# Fitting a nanobody to the edge of a copper chaperone

The surface this nanobody covers is made of an exposed strand, the helix beside it and a loop at the strand's end. It belongs to the target, a copper chaperone from Actinomycetes. Every structure and binding outcome described here is computed rather than measured.

Target sequence: MQTTYIVSGMTCGNCAKHVTEELQEIDGVTGVQVDWESGRTLVESHDRIPFDAVIAAVAEAGGYTVVEA

Starting nanobody: QVQLQESGGGLVQAGGSLRLSCAASGSISSNYDAGWYRQAPGKQRELVAHSDSDGSTNYADSVKGRFTISRDNAKNTVYLQMNSLKPEDTAVYYCNAEWQDSESTYGFYWGQGTQVTVSS

Modelled complex:
């Protein structure tokens, strides 16, 4: 299943890479695509990912914030 | 959306060979880094082979000289040729694709996995 988020605070490709690294480590995530200019973040997963896990992952990546799109 | 589809896995006797394929489709960059990983039950997923978009390759020490990663960019497909297979190579094999385009997009995707079982 595919879920879209908006991640705020990213400024470059390295930011997107760090966000992706943390998101893909969540159990069940099979793919991540991040547009760091708009903040659009696509997460592919087997099942719904708990939003608390998404919040924790983006915070770990670099103190970014996230909302559901 | 990007999909990676592995194929070519199966049951093989020790000393045998298999060729795994990973076909990429969807909104993937034409210049992606590709990798093969494997995960045995109760173990962490480990890198087996990696191919940068510029042609550089890297292998786990345990497979050097036996496994070869290659790609066919016209088909968006990456291969893993596995020779001289050992029971220790038994695992689910996953491919992945990673890219950063020149605009603003970063992508990282896993395939579904294909089982390789090497019997003694």
């Amino acid at each position: 299943m595919q879920t879209t988020y908006i991640v705020s605070g990213m400024t470059c490709g390295n930011c997107a890479k760090h966000v992706t690294e943390e998101l893909q480590e969540i159990d069940g995530v099979t793919g991540v695509q991040v547009d760091w200019e708009s903040g659009r973040t696509l997460v592919e997963s087997h099942d719904r990912i708990p939003f608390d896990a998404v919040i924790a992952a983006v915070a770990e990546a670099g103190g970014y914030t996230v909302v559901e799109a | 959306q990007v999909q990676l589809q592995e194929s070519g896995g199966g049951l093989v006797q020790a000393g045998g060979s298999l060729r795994l394929s990973c076909a990429a489709s969807g909104s993937i960059s034409s210049n992606y880094d590709a990798g093969w990983y494997r995960q045995a039950p109760g173990k962490q997923r480990e890198l087996v082979a990696h191919s940068d978009s510029d042609g550089s390759t890297n292998y786990a020490d345990s497979v050097k000289g036996r496994f070869t990663i290659s790609r066919d960019n016209a088909k968006n497909t990456v291969y893993l040729q596995m020779n001289s297979l050992k029971p220790e190579d038994t695992a689910v094999y996953y491919c992945n694709a990673e890219w950063q385009d020149s605009e603003s997009t970063y992508g990282f995707y896993w395939g579904q996995g294909t089982q390789v079982t090497v019997s003694s």

Residues are numbered sequentially along each chain, not by an antibody scheme, and belong to the binder unless marked as the target's.

The binder's CDR3 loop runs along the exposed strand. Ser104, Tyr106, Phe108 and the framework residue Trp110 make backbone hydrogen bonds with target Trp36, Val34, Val32 and Thr30, respectively. Because side chains alternate along a strand, Tyr106, Phe108 and Trp110 all reach the target helix, while Thr105 and Tyr109 meet target Gln33.

Each round makes replacements in the current lead, which is initially the starting design.

## Round 1: Ser56 to Arg, Ser104 to Thr

What comes of a positive charge in CDR2 and an extra methyl group in CDR3? Predicted affinity falls, so neither is kept. Position 56 has no lasting target contact in either form. Ser104 hydrogen-bonds to target Asp35 and rests against target Trp36 and Glu37. Threonine keeps the backbone pairing but loses the bond to target Asp35 and the packing against target Trp36, which may explain the decline.

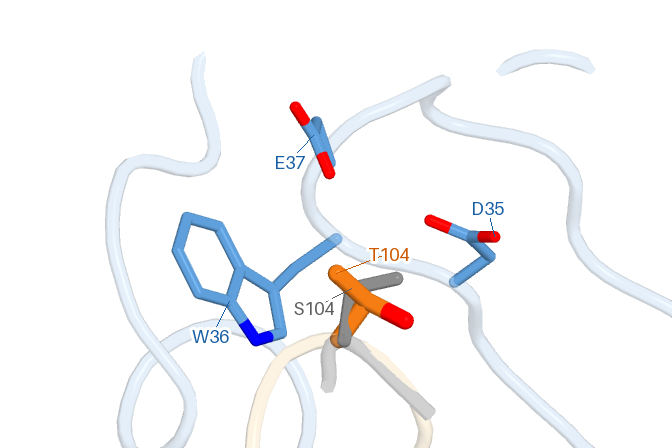
Ser104 to Thr beside target Asp35, Trp36 and Glu37, with the old side chain gray, the new one orange and target residues blue. Here and below, any dashes link polar atoms that lie close in one sampled model; a bond that most other predictions lack is treated as absent in the text.

## Round 2: Ser104 to Arg, Thr105 to Ser, Phe108 to Tyr

How do three replacements along the paired strand fare? The variant comes out behind in the prediction and is dropped. Arg104 loses the hydrogen bond to target Asp35, and the smaller Ser105 only grazes target Gln33. Tyr108 gains a backbone-mediated hydrogen bond with target Gln24, and Trp99 reaches target Gln33, but these gains apparently do not compensate.

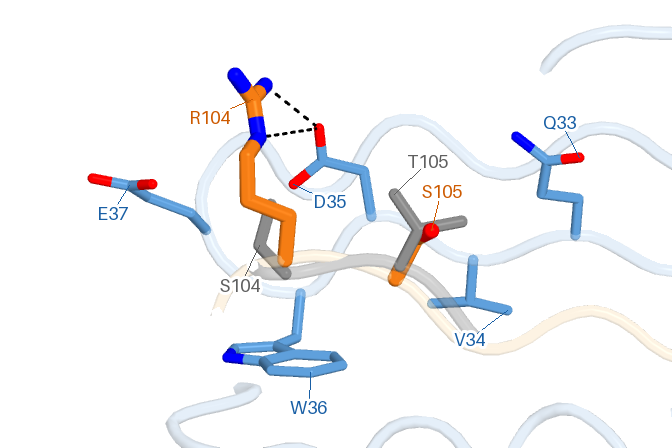
Ser104 to Arg and Thr105 to Ser, with target Gln33 through Glu37.

## Round 3: Ser104 to Thr, Thr105 to Ile

What happens with threonine and isoleucine side by side? This is a poorer predicted binder, and the starting design stays. Thr104 preserves all of serine's contacts this time, while Ile105 lies against target Asp35 as well as target Gln33. The contacts do not explain the loss.

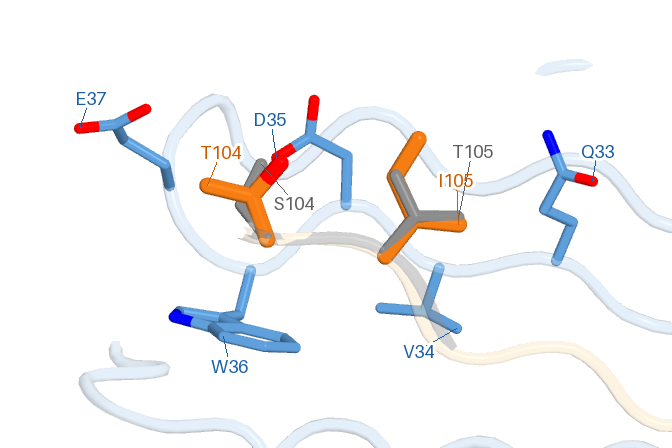
Ser104 to Thr and Thr105 to Ile along target Gln33 through Glu37.

## Round 4: Ser27 to Lys, Ser104 to Arg, Tyr106 to Arg

How does the target receive positive charges in CDR1 and CDR3? Predicted affinity falls sharply, and the variant is discarded. It cannot be placed reliably, so its contacts are unknown. In the current lead, Ser27 hardly meets the target, whereas Tyr106 lies against target Ala16, Lys17 and Thr20. Trading that broad ring for a flexible, charged chain plausibly removes an anchor, though the other replacements may contribute.

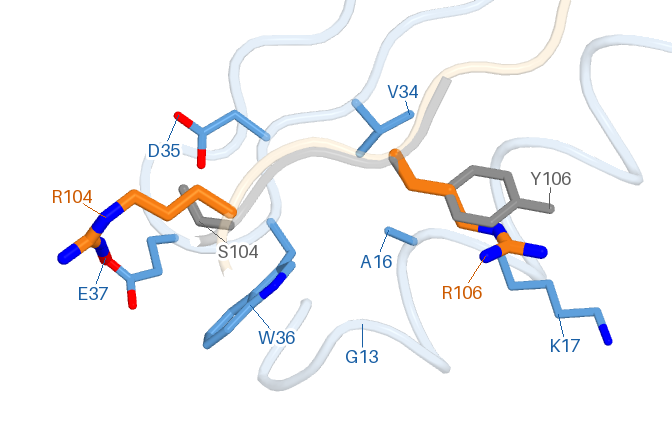
Tyr106 to Arg and Ser104 to Arg, with target Ala16, Lys17 and Val34 through Glu37.

## Round 5: Glu103 to Tyr, Ser104 to Asp, Tyr106 to Arg

What if CDR3's rings and charges are rearranged? The design comes out far behind in the prediction, with no dependable placement, and is set aside. Tyr106 again gives up its ring, and Asp104 puts a negative charge where a hydroxyl bonds to target Asp35. Lost packing and repulsion between acids are both reasonable suspects.

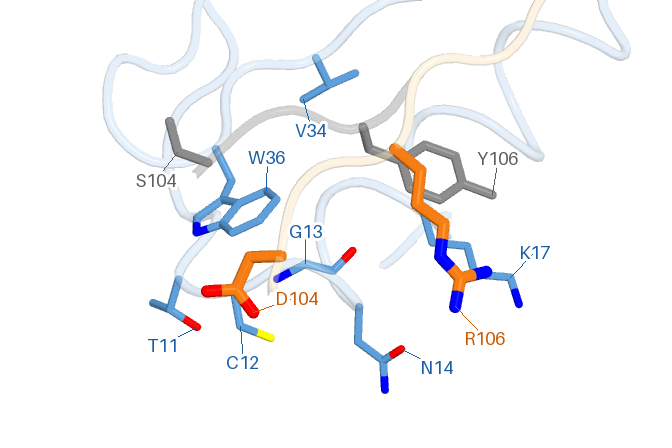
Tyr106 to Arg and Ser104 to Asp, overlaid on the current lead's pose, near target Thr11 through Asn14, Lys17, Val34 and Trp36.

## Round 6: Ser27 to Ala, Phe108 to Trp, Tyr109 to His

What do different rings in CDR3 and an alanine in CDR1 bring? They make a poorer predicted binder and are not retained. Trp108 spreads beyond phenylalanine's contact with target Thr20 to target Gly31 and Val32, and hydrogen-bonds to target Gln24. His109, however, only brushes target Gly31 through Gln33, where tyrosine sits snugly, and Ala27 makes no stable contact. The loss at 109 may outweigh the added contact at 108.

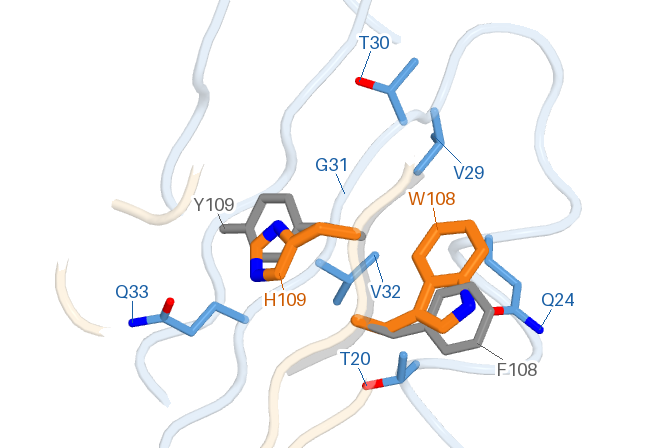
Phe108 to Trp and Tyr109 to His, with target Thr20, Gln24 and Val29 through Gln33.

## Round 7: Glu98 to Ser, Gly107 to Glu

What follows when CDR3 gives up one glutamate and acquires another? Predicted affinity rises, and this variant becomes the current lead. Glu98 only skims target Lys17, so little contact is sacrificed when Ser98 stays clear. Glu107 supplies a side chain that glycine lacks and lays it against target Gln33.

Nearby, Tyr109 gains a hydrogen bond to target Gln33 and Trp110 bonds to the backbone of target Gln24, although Thr105 and Tyr109 lose some packing. Replacing flexible glycine may also steady the strand, but the effects of the two replacements cannot be separated.

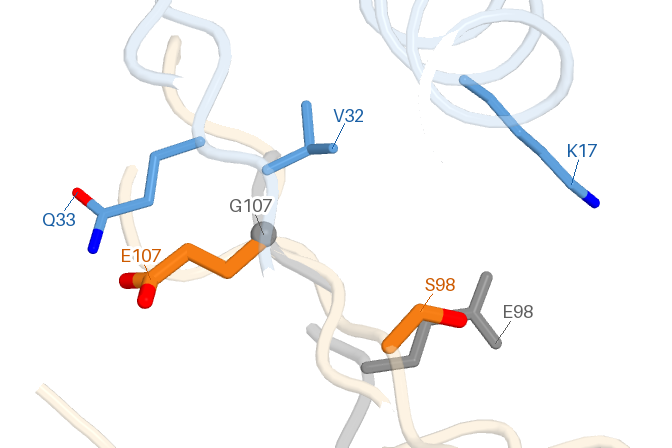
Gly107 to Glu and Glu98 to Ser, with target Lys17, Val32 and Gln33.

## Round 8: Thr105 to Tyr, Phe108 to Val

How does the strand respond to a ring added at 105 and removed at 108? The result is a much poorer predicted binder, so the current lead stands. Phe108 covers target Thr20 and Gln24, a patch that the shorter valine may fill less well, while Tyr105 adds bulk at a position of little contact. With no trustworthy pose, the cause remains uncertain.

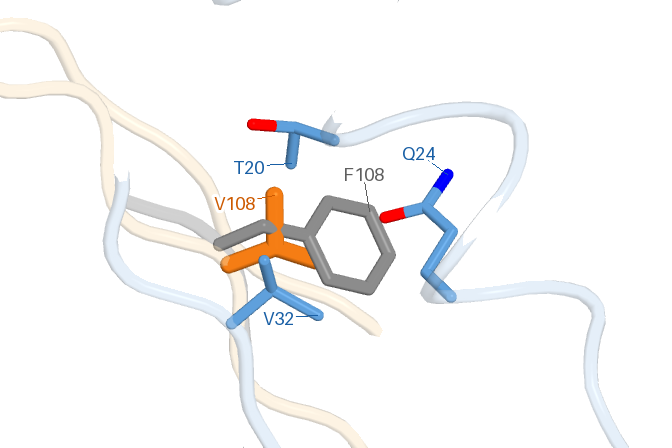
Phe108 to Val beside target Thr20, Gln24 and Val32.

## Round 9: Ser104 to Arg, Thr105 to Ile, Glu107 to Ala

Where do an arginine and two nonpolar replacements leave the design? It comes out behind in the prediction and goes no further. Arg104 forms a salt bridge with target Asp35 in place of serine's hydrogen bond, and Ile105 leans on the same residue. Ala107 still meets target Gln33, but Gln100 loses its packing against target Trp36. An attractive charge pair does not guarantee an overall gain.

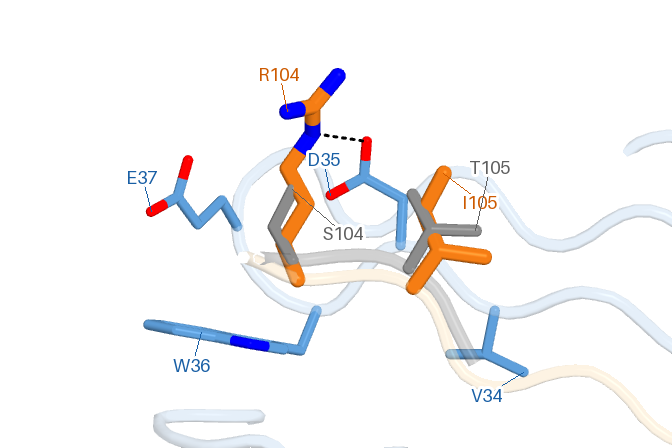
Ser104 to Arg and Thr105 to Ile near target Val34 through Glu37.

## Round 10: Ser104 to Arg, Glu107 to Ala

What do the same arginine and alanine do with Thr105 left in place? Predicted affinity falls relative to the current lead, and both are dropped. Arg104 now has neither a salt bridge nor a hydrogen bond with target Asp35, and Ala107 scarcely reaches target Gln33. Either loss could matter, despite new packing by Thr105 against target Val34 and Asp35.

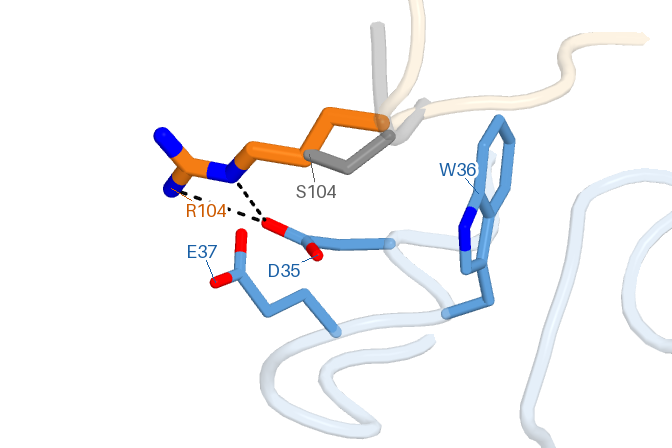
Ser104 to Arg beside target Asp35, Trp36 and Glu37.

## Round 11: Gln100 to Glu, Ser104 to Thr, Thr105 to Ile

How does the pair from round 3 fare here, alongside an acid at 100? The variant comes out ahead in the prediction, and all three replacements carry forward. Thr104 keeps the hydrogen bond to target Asp35, and Ile105 turns a glancing contact into packing against target Gln33 and Asp35. Both side chains branch close to the backbone, which generally suits a strand.

Glu100 gives up glutamine's contact with target Trp36, while Glu103 gains a backbone-mediated hydrogen bond there. Glu107 takes over from Tyr109 in bonding to target Gln33, and framework Gln1 meets target Glu44. Given round 3, the gain seems to depend on Glu100, the round 7 replacements or both.

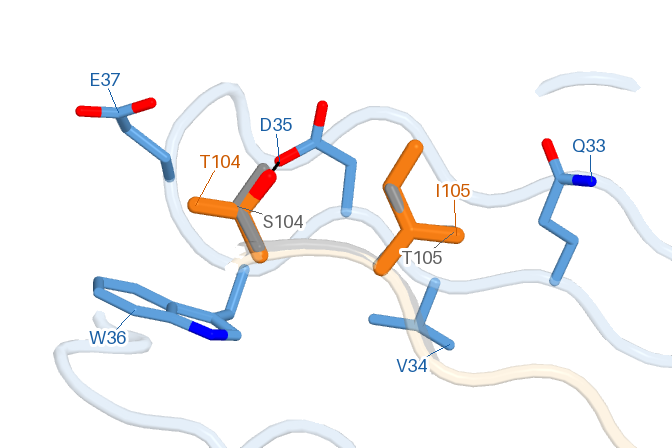
Ser104 to Thr and Thr105 to Ile, with target Gln33 through Glu37.

## Round 12: Glu103 to Asp, Tyr106 to Gln, Tyr109 to Phe

What is the effect of shortening an acid and replacing two CDR3 tyrosines? Predicted affinity falls steeply, leaving the current lead unchanged. No reliable complex emerges. Glutamine cannot offer the flat ring that Tyr106 sets against target Lys17 and Thr20, echoing rounds 4 and 5. Disturbing Glu103 at target Trp36 or Tyr109 at target Gly31 may add to the cost.

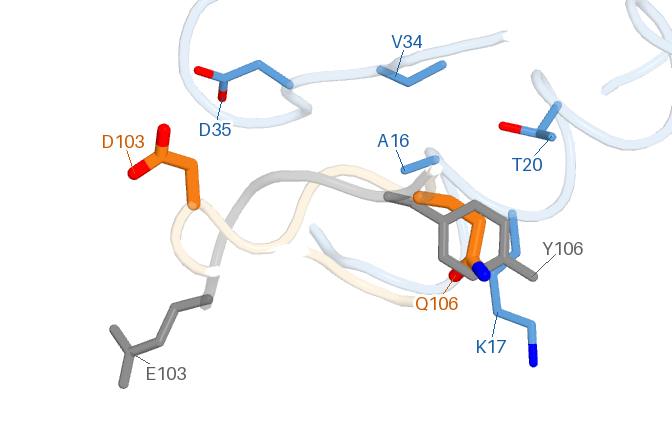
Tyr106 to Gln and Glu103 to Asp, overlaid on the current lead's pose, with target Ala16, Lys17, Thr20, Val34 and Asp35.

## Round 13: Ser56 to Arg, Asp101 to Ala

What happens when CDR2 gains a base and CDR3 loses an acid? This is a better predicted binder, and it becomes the current lead. Neither position holds a lasting target contact before or after, and Glu107 loses its hydrogen bond to target Gln33, so the contacts do not account for the gain. A less negative binder might suit this acidic target, or Ala101 might alter the loop's shape, but both ideas are conjecture.

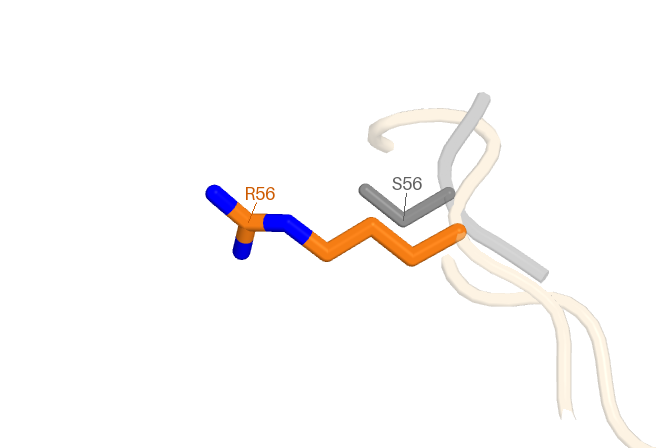
Ser56 to Arg, with no target residue near enough to be drawn.

## Round 14: Tyr106 to Phe, Phe108 to Ile

How does the target helix take to one hydroxyl fewer and a branched chain in place of a ring? The variant lands far behind in the prediction and is not kept. Both positions retain their backbone pairing and contact with target Thr20. However, Phe106 no longer rests on target Lys17, Ile108 packs against target Val32 instead of Gln24, and Trp110 loses its bond to the backbone of target Gln24. Strand pairing seems to need support from broad contact with the helix.

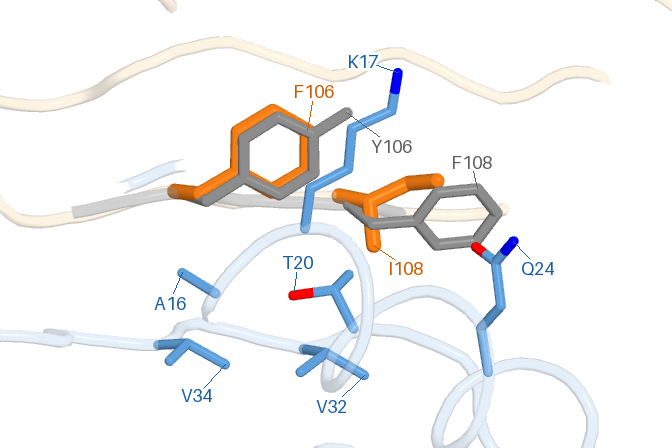
Tyr106 to Phe and Phe108 to Ile, with target Ala16, Lys17, Thr20, Gln24, Val32 and Val34.

## Round 15: Thr104 to Glu, Ile105 to Lys

What do neighbouring opposite charges do in the paired strand? They give a much poorer predicted binder whose placement is uncertain, and both are discarded. Glu104 exchanges the hydroxyl that bonds to target Asp35 for an acid that target Asp35 and Glu37 could repel. Lys105 may also forfeit isoleucine's compact packing.

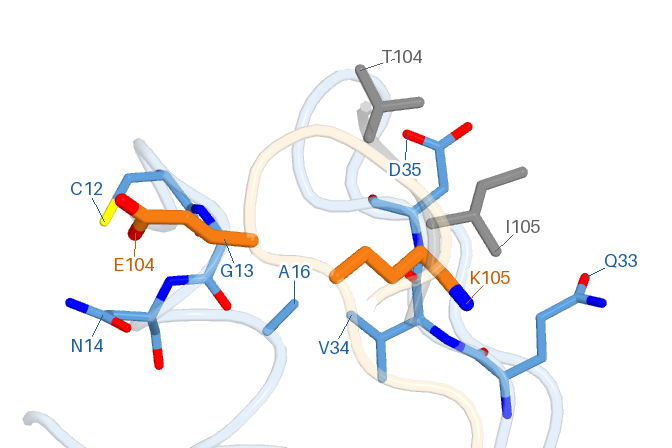
Thr104 to Glu and Ile105 to Lys, overlaid on the current lead's pose, near target Cys12 through Asn14, Ala16 and Gln33 through Asp35.

## Round 16: Thr104 to Leu, Glu107 to Arg

How do a nonpolar residue at 104 and a reversed charge at 107 compare with the current lead? Predicted affinity falls, so neither is adopted. Arg107 keeps the packing against target Gln33 and adds a hydrogen bond to it. Leu104 still lies against target Trp36 and Glu37 but has no hydroxyl for target Asp35. That missing bond is a plausible cause, though the charge reversal may contribute.

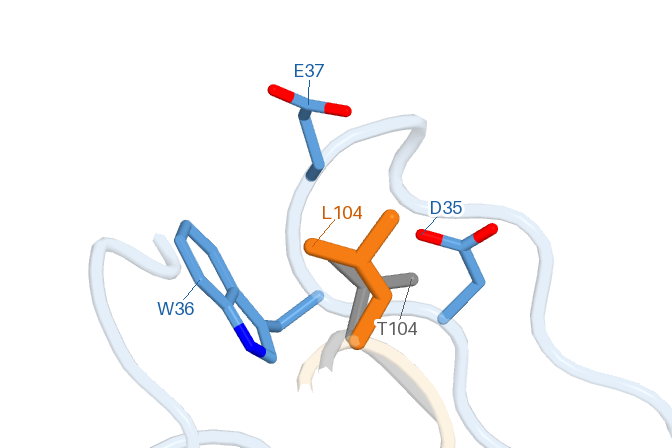
Thr104 to Leu beside target Asp35, Trp36 and Glu37.

## Round 17: Glu103 to Ser, Phe108 to Val, Tyr109 to Phe

What results from three smaller side chains in CDR3? The design comes out far behind in the prediction, and the current lead stays. Ser103 preserves the backbone-mediated bond with target Trp36, and Val108 still touches target Thr20 and Gln24. Phe109 largely withdraws from target Gly31, and Trp110 loses its bond to the backbone of target Gln24, as in round 14. A ring at 108 may help position its neighbours, although no variant tests this alone.

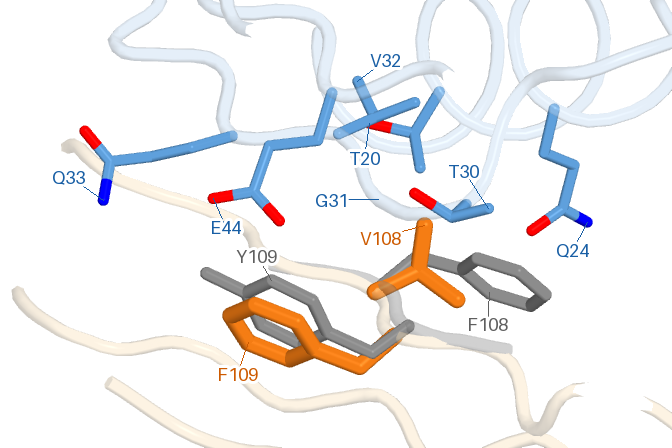
Phe108 to Val and Tyr109 to Phe, with target Thr20, Gln24, Thr30 through Gln33 and Glu44.

## The final design and what this target wants

The best design is the one from round 13, a far better predicted binder than the start, with a confidently modelled interface. It carries Ser56 to Arg, Glu98 to Ser, Gln100 to Glu, Asp101 to Ala, Ser104 to Thr, Thr105 to Ile and Gly107 to Glu.

Final nanobody: QVQLQESGGGLVQAGGSLRLSCAASGSISSNYDAGWYRQAPGKQRELVAHSDSDGRTNYADSVKGRFTISRDNAKNTVYLQMNSLKPEDTAVYYCNASWEASETIYEFYWGQGTQVTVSS

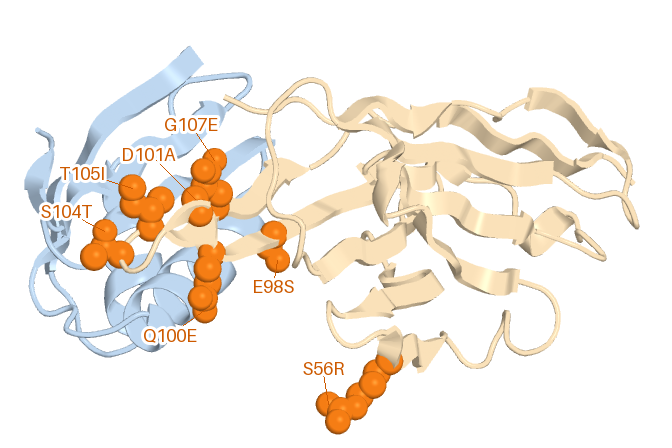
The final complex, with the target pale blue, the binder pale orange and side chains that differ from the start as orange spheres.

The predictions favor a binder strand that pairs with the target's exposed edge through positions 104, 106, 108 and 110. Facing the helix, they favor aromatic side chains: Tyr106 against target Lys17 and Thr20, Phe108 against target Thr20 and Gln24, and Trp110, never varied, bonding to target Gln24. Position 104 does best with a small hydroxyl side chain for target Asp35. On the other face, the favored combination is Ile105 and Glu107 against target Gln33, with Tyr109 over target Gly31.

Designs fare worse in the predictions when they replace Tyr106, Phe108 or Tyr109, even with other rings, or put a charged residue or leucine at 104. Because every round combines replacements, these preferences are best read as patterns that depend on the surrounding sequence.